Client: The target is a response regulator receiver protein from Nitrososphaerota: MTSVIVADDEHDVVDTLSFLLEQNGINVIGKAYDGEEASELFFLHKPDVILLDLNMPNYDGHYAIEKIKQKDPNAKIIAISAYLDKHFQANQVSAVFSKPYEIAEIVEEIKKIAN

The starting binder is a nanobody, numbered sequentially along its chain: DVQLVESGGGLVQAGGSLRLSCAASGFTFSDSAMYWGRQAPGKGREWVSGINKDGDFGAYASSVKGRFTISRDNAKNTLYLQMNNLKPEDTALYYCVKAKKYISERLTDDPAFAYWGQGTQVTVSS

In silico complex, binder last:
Amino acid sequence: MTSVIVADDEHDVVDTLSFLLEQNGINVIGKAYDGEEASELFFLHKPDVILLDLNMPNYDGHYAIEKIKQKDPNAKIIAISAYLDKHFQANQVSAVFSKPYEIAEIVEEIKKIAN
Amino acid sequence: DVQLVESGGGLVQAGGSLRLSCAASGFTFSDSAMYWGRQAPGKGREWVSGINKDGDFGAYASSVKGRFTISRDNAKNTLYLQMNNLKPEDTALYYCVKAKKYISERLTDDPAFAYWGQGTQVTVSS
């Protein structure tokens, strides 16, 4: 079963996304609420994929991407954003999704990049 | 059945050191990330440190970074916490922790989501 960590500063968002992912056969093994926590949980638990909100206060999603990729350049990261940032370097991540998203598309992408 | 047995606590003066141990059984220890948590008198349980299954990555609460070192010996099924430069605010019951489902750096007060040992008391006198 594909394992993931969900990272977003909003607890309700983390809980809702985690619930939907588990209903679709994805094993959520960690929940993080800022970019520093996300990077630490990634290395503590080595998920197949990390789903990472870009817009978090203090330690944002860009911070987490940099910390993770420095130690694991092959890390599989799905970035999630409330709006498109045209300056975001999408080549640092495996996929990018806008809010609001379709859960089926996220699930499909998780299964694709975990293989 | 998961069992986590902590030892090594005691009374120590501020600036002193202690090494905690946790003997683990009832699961495949080398497949699991492990944590130390603590509970000070009158407070909720809080996360102290975590270590990945291989022992090559550790994370720490900001209040203990640079003073505490988590480690593990997978051949002995034992988790360790080396505590240096102890302060009175480190006084707490220290727990070895294994998550049941979710793991966060900010462990919840709800023991239904994690296995916690009985704890070992650390008391730091000023």

Where do they meet?

Consultant: Mainly along a target helix carrying acidic Glu37 and Glu40, hydrophobic Phe43 and Leu44, and His45, with further contacts around Lys31 on a nearby strand. All three binder CDR loops take part. Every structure and outcome here is computed, not measured.

Client: The first trial changes the binder's glutamate 105 to tyrosine, in CDR3. Is the predicted effect on affinity enhancing, neutral or detrimental?

Consultant: Enhancing, so it becomes the running best. Glu105 makes a backbone hydrogen bond to the target's Glu37 but puts negative charge beside both Glu37 and Glu40. Tyr105 lies against those two, Leu41 and Leu44, and hydrogen-bonds to Glu40. Relieving the repulsion probably helps. The binder's Arg106 also gains contact with the target's His11 and Tyr33.

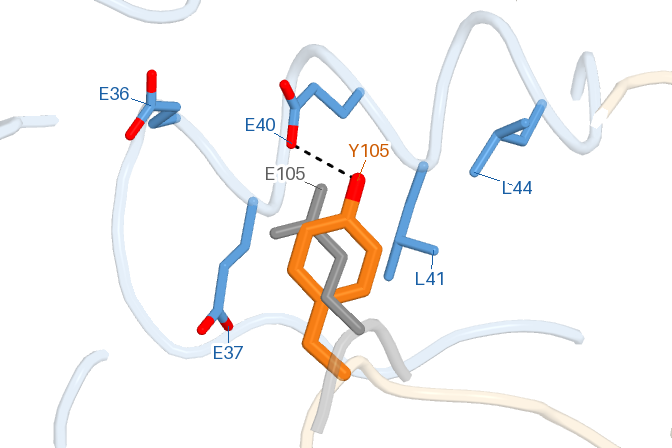
Glutamate 105 to tyrosine near Glu37, Glu40, Leu41 and Leu44, with the old side chain gray, the new one orange and target residues blue. Dashes in these pictures mark polar contacts in a single prediction; the discussion ignores those that don't recur across predictions.

Client: Does phenylalanine 57 to tyrosine, in CDR2, hurt or help predicted binding?

Consultant: It hurts, and is not kept. Both rings rest on the target's Phe43 and Leu44, but tyrosine loses contact with Glu40, and the binder's Arg106 lets go of His11 and Tyr33. Why an added hydroxyl would have that distant effect is unclear.

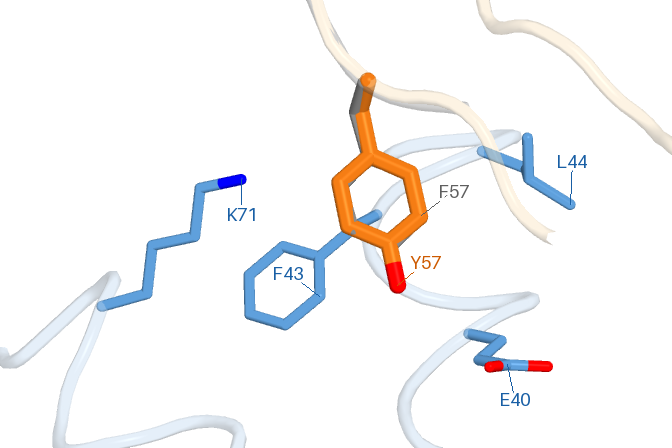
Phenylalanine 57 to tyrosine, with the target's Glu40, Phe43, Leu44 and Lys71.

Client: Would the binder be expected to bind better or worse after alanine 33 to serine, in CDR1, plus arginine 106 to lysine, in CDR3?

Consultant: Far worse, with no reliable placement on the target. In the running best, Ala33 only grazes the target's Leu44 and His45, while Arg106 hydrogen-bonds to His11 and lies against Tyr33. Lysine keeps the charge but lacks arginine's flat guanidinium group. That may matter, though either edit could be responsible.

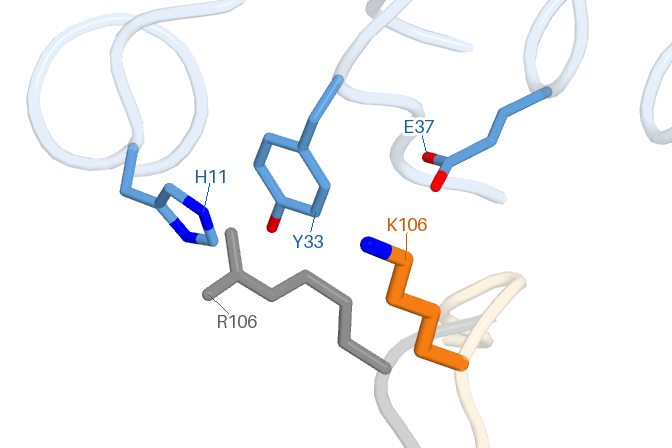
Arginine 106 to lysine, with the target's His11, Tyr33 and Glu37.

Client: Does a variant with alanine 33 to aspartate and arginine 106 to tyrosine show enhanced predicted affinity over the running best?

Consultant: No, greatly diminished, and its position is again uncertain. Aspartate brings charge to a spot near the target's hydrophobic Leu44, and tyrosine removes the arginine that reaches His11. The two effects cannot be separated, so Ala33 and Arg106 both stay.

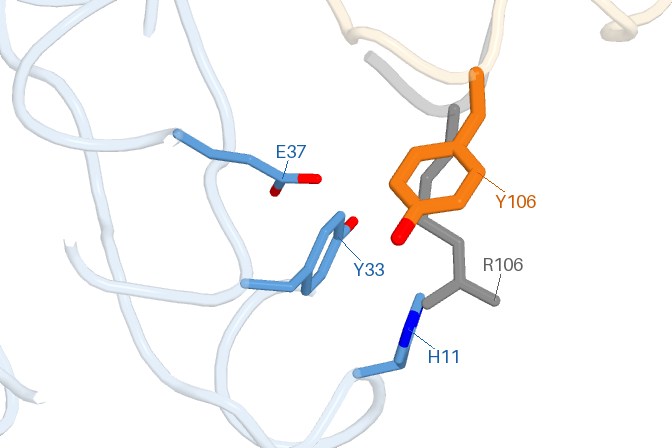
Arginine 106 to tyrosine, with the target's His11, Tyr33 and Glu37.

Client: With tyrosine 102 to arginine, in CDR3, does the modelled binder still hold on as well?

Consultant: No, less well. Tyr102 sits against the target's Ile29 and Lys31 and hydrogen-bonds to the lysine. Arginine still touches both, and adds a salt bridge to Glu22 and a hydrogen bond to Val28's backbone. However, it puts positive charge beside Lys31, and the binder's Arg106 loses His11 and Tyr33. Those costs seem to outweigh the gains, so tyrosine stays.

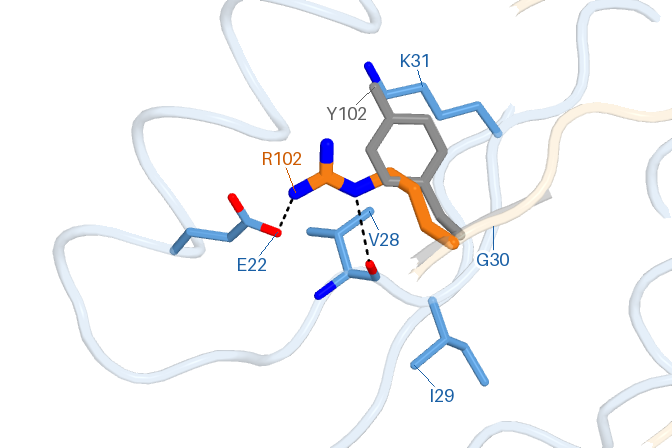
Tyrosine 102 to arginine, with the target's Glu22, Val28, Ile29 and Lys31.

Client: Does alanine 59 to serine, in CDR2, improve the predicted fit?

Consultant: No, predicted binding worsens, and alanine stays. Ala59 rests against the target's Glu40; serine hydrogen-bonds to it and touches Leu44. Meanwhile, the binder's Arg106 no longer lies against His11 and Tyr33. A new hydrogen bond need not pay off, since both partners must give up water to form it.

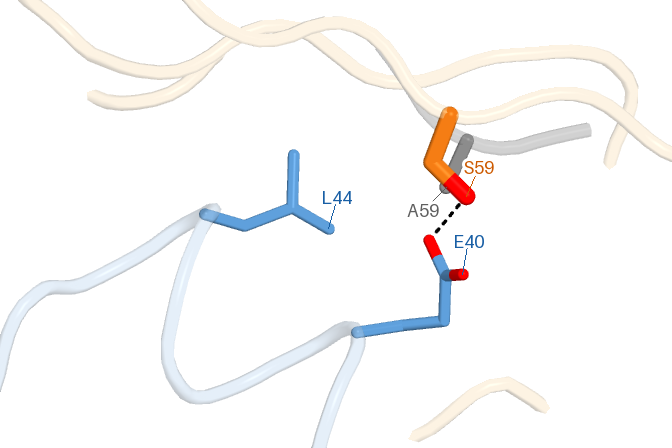
Alanine 59 to serine, with the target's Glu40 and Leu44.

Client: How would you classify the predicted effect of asparagine 52 to valine, in CDR2?

Consultant: Strongly detrimental, leaving no dependable binding arrangement, so it is dropped. Asn52 sits against the target's Leu44, and in the starting design it also hydrogen-bonds to Phe43's backbone. Valine might seem a natural partner for leucine, but it branches close to the backbone and lacks the amide, which may upset the loop's fit.

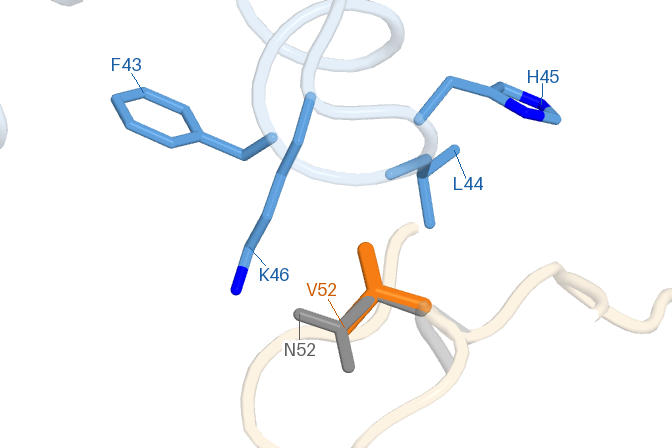
Asparagine 52 to valine, laid onto the earlier design's pose, with the target's Phe43, Leu44, His45 and Lys46.

Client: Do serine 104 to glutamine and tyrosine 105 to arginine, together in CDR3, help or hurt in the predictions?

Consultant: They hurt, and no trustworthy placement emerges, so neither is kept. Ser104 only brushes the target's Lys31 and Tyr33, whereas Tyr105 covers Glu37, Glu40, Leu41 and Leu44. Glutamine might crowd the interface, or arginine might cover that patch poorly; this trial cannot say which.

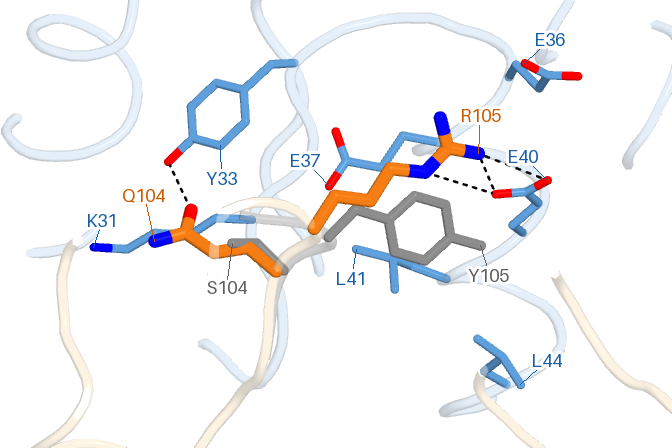
Serine 104 to glutamine and tyrosine 105 to arginine, with target residues including Lys31, Tyr33, Glu37 and Glu40.

Client: Is predicted binding better or worse after isoleucine 51 to leucine, in CDR2?

Consultant: Neither, it should be similar, and the running best stands. Both side chains are hydrophobic, alike in size and scarcely in reach of the target's Leu44, so little changes at the interface.

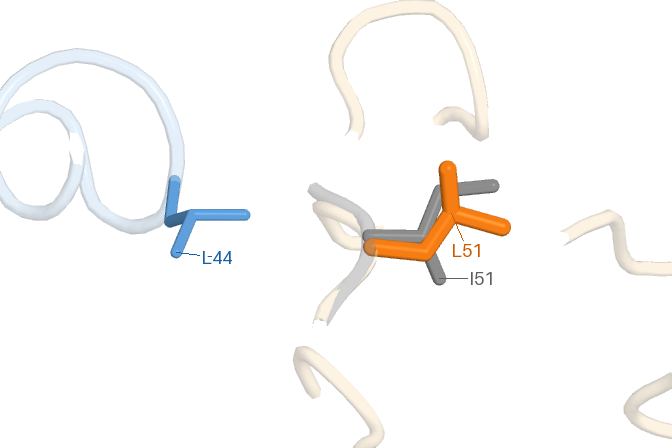
Isoleucine 51 to leucine, with the target's Leu44.

Client: Does isoleucine 103 to phenylalanine, in CDR3, enhance predicted affinity?

Consultant: Yes, and it becomes the running best. Ile103 touches the target's His45 and makes a backbone-to-backbone hydrogen bond with Lys31. Phe103 keeps both, reaches Leu41 and adds a backbone pairing with Ile29. The binder's Ser104 also bonds to Lys31's backbone, though Arg106 loses its hydrogen bond to His11. The larger ring probably fills the space by the helix and seats the loop along the strand.

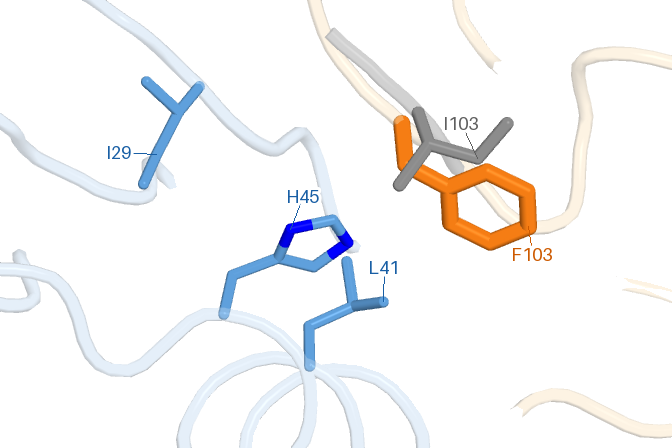
Isoleucine 103 to phenylalanine, with the target's Ile29, Leu41 and His45.

Client: With tyrosine 105 to arginine alone, is the binder predicted to hold on as well as before?

Consultant: Yes, about as well, though tyrosine stays. Arginine gives up contact with the target's Leu41, but replaces the hydrogen bond to Glu40 with a salt bridge and adds a backbone hydrogen bond to Glu37. Complementary charge apparently compensates for the ring. That casts suspicion on Gln104 in the earlier pair, although that design lacked Phe103.

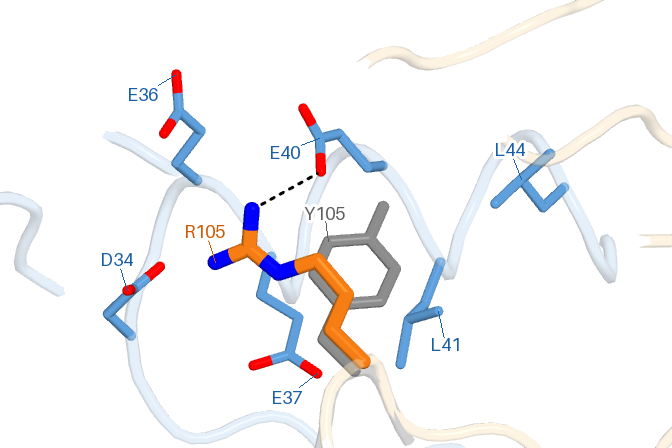
Tyrosine 105 to arginine, with target residues including Glu37, Glu40 and Leu41.

Client: Does tyrosine 105 to proline improve complementarity in the model?

Consultant: No, predicted binding worsens, so it is set aside. Proline still touches the target's Glu37 and Leu41 but loses Glu40, and a salt bridge from the binder's framework Lys65 to the target's Glu36 does not make up the difference. Tyrosine and arginine can both donate a hydrogen bond to Glu40, which may be what proline is missing.

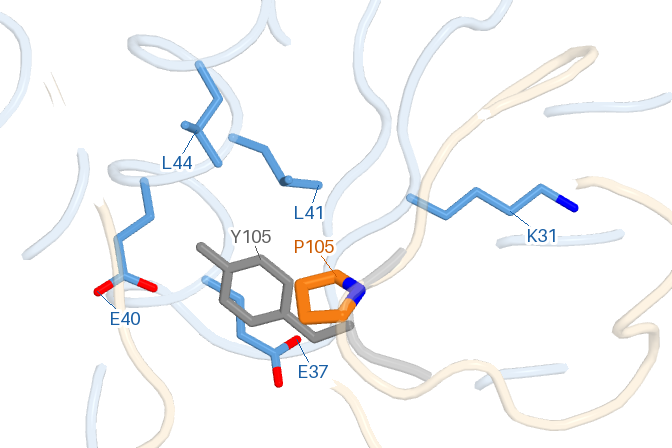
Tyrosine 105 to proline, with target residues including Glu37, Glu40 and Leu41.

Client: Take phenylalanine 57 to tyrosine with glycine 58 to alanine, in CDR2. Is the predicted effect enhancing, neutral or detrimental?

Consultant: Strongly enhancing, and both enter the running best. The contacts do not explain it. Either ring at 57 rests on the target's Phe43 and Leu44, neither residue at 58 makes lasting contact, and the binder's Ser104 and Tyr105 each lose an interaction. Alanine may stiffen the loop, but it is not tried alone, and the earlier setback with Tyr57 comes from a design without Phe103.

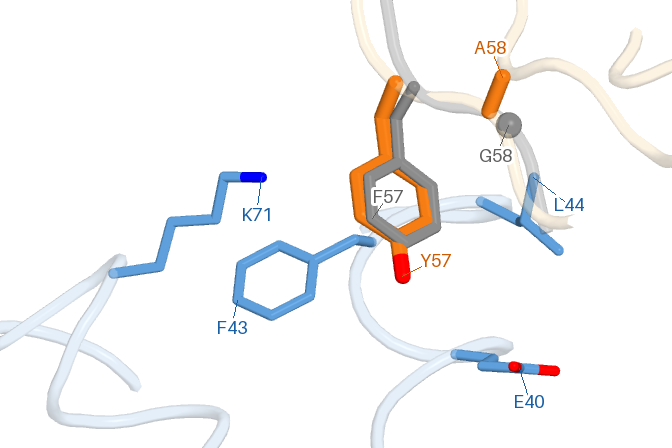
Phenylalanine 57 to tyrosine and glycine 58 to alanine, with the target's Glu40, Phe43, Leu44 and Lys71.

Client: Does alanine 114 to tyrosine, in CDR3, hurt or help modelled binding?

Consultant: It hurts greatly, and alanine stays. Neither residue consistently touches the target, so the bulky ring may act by reshaping the loop. The binder's Tyr35 loses the target's Leu44, Ser104 loses Lys31, and Tyr105 touches Glu40 without hydrogen-bonding to it. New bonds from the binder's Asn52 to Phe43's backbone and from Arg106 to Glu40 do not compensate.

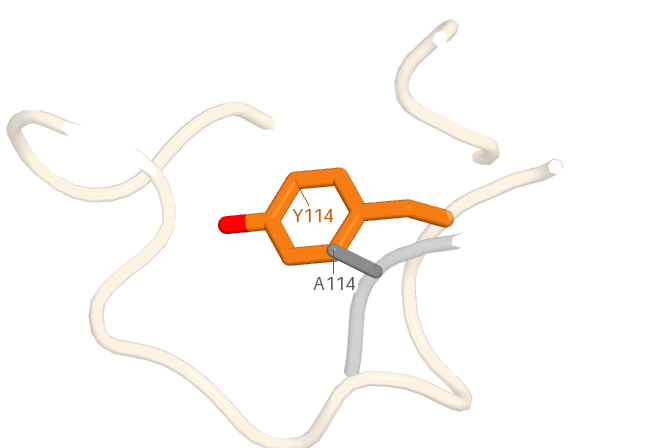
Alanine 114 to tyrosine, with no target residue close enough to be drawn.

Client: Is predicted binding better or worse after isoleucine 51 to leucine and lysine 53 to alanine, in CDR2, plus lysine 101 to glycine, in CDR3?

Consultant: Better, and all three are kept. Positions 51 and 53 only skim the target's Leu44, before and after. Gly101 gives up lysine's salt bridge to Glu22 and just brushes Val28 and Ile29, while the binder's Tyr57 gains contact with the target's Lys71. The salt bridge appears dispensable here, but no single edit can take the credit.

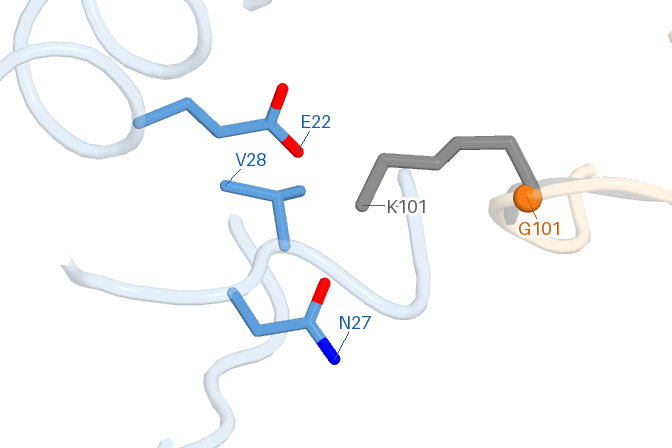
Lysine 101 to glycine, with the target's Glu22, Asn27 and Val28.

Client: Which design is best overall?

Consultant: That last one, predicted to bind far better than the start, with a confidently modelled interface. It carries Leu51, Ala53, Tyr57, Ala58, Gly101, Phe103 and Tyr105: DVQLVESGGGLVQAGGSLRLSCAASGFTFSDSAMYWGRQAPGKGREWVSGLNADGDYAAYASSVKGRFTISRDNAKNTLYLQMNNLKPEDTALYYCVKAKGYFSYRLTDDPAFAYWGQGTQVTVSS

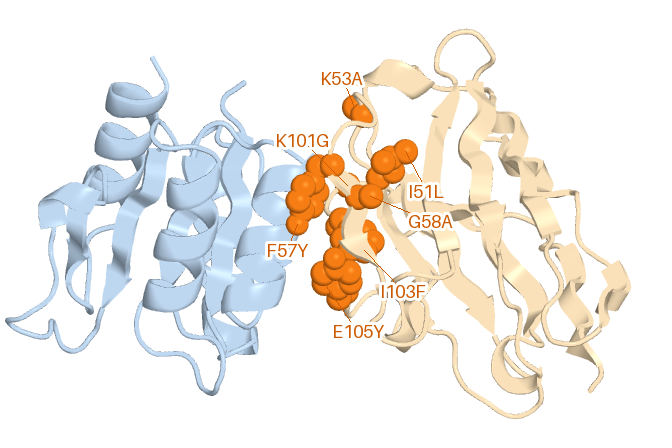
The final complex, with the target pale blue, the binder pale orange and side chains that differ from the start as orange spheres.

Client: So what does this target want from a binder?

Consultant: The predictions favor aromatic cover along its helix: binder Tyr35 on Leu44 and His45, Tyr57 on Phe43, Leu44 and Lys71, and Phe103 on Leu41 and His45, with its backbone paired to Ile29 and Lys31. Binder position 105 does best with a hydrogen-bond donor for Glu40, either tyrosine or arginine.

Around that core, the favored design has Tyr102 against the target's Lys31, Asn52 bonded to Phe43's backbone, and Arg106 reaching His11, Tyr33 and Glu37. Its Asp54 and Asp56 form salt bridges with the target's Lys46, and its residues 33, 58, 59 and 104 are small.

The predictions disfavor like charges facing each other, as with binder Glu105 or Arg102, along with proline at 105, valine at 52, serine at 59, tyrosine at 114, and the paired replacements of Ala33 and Arg106.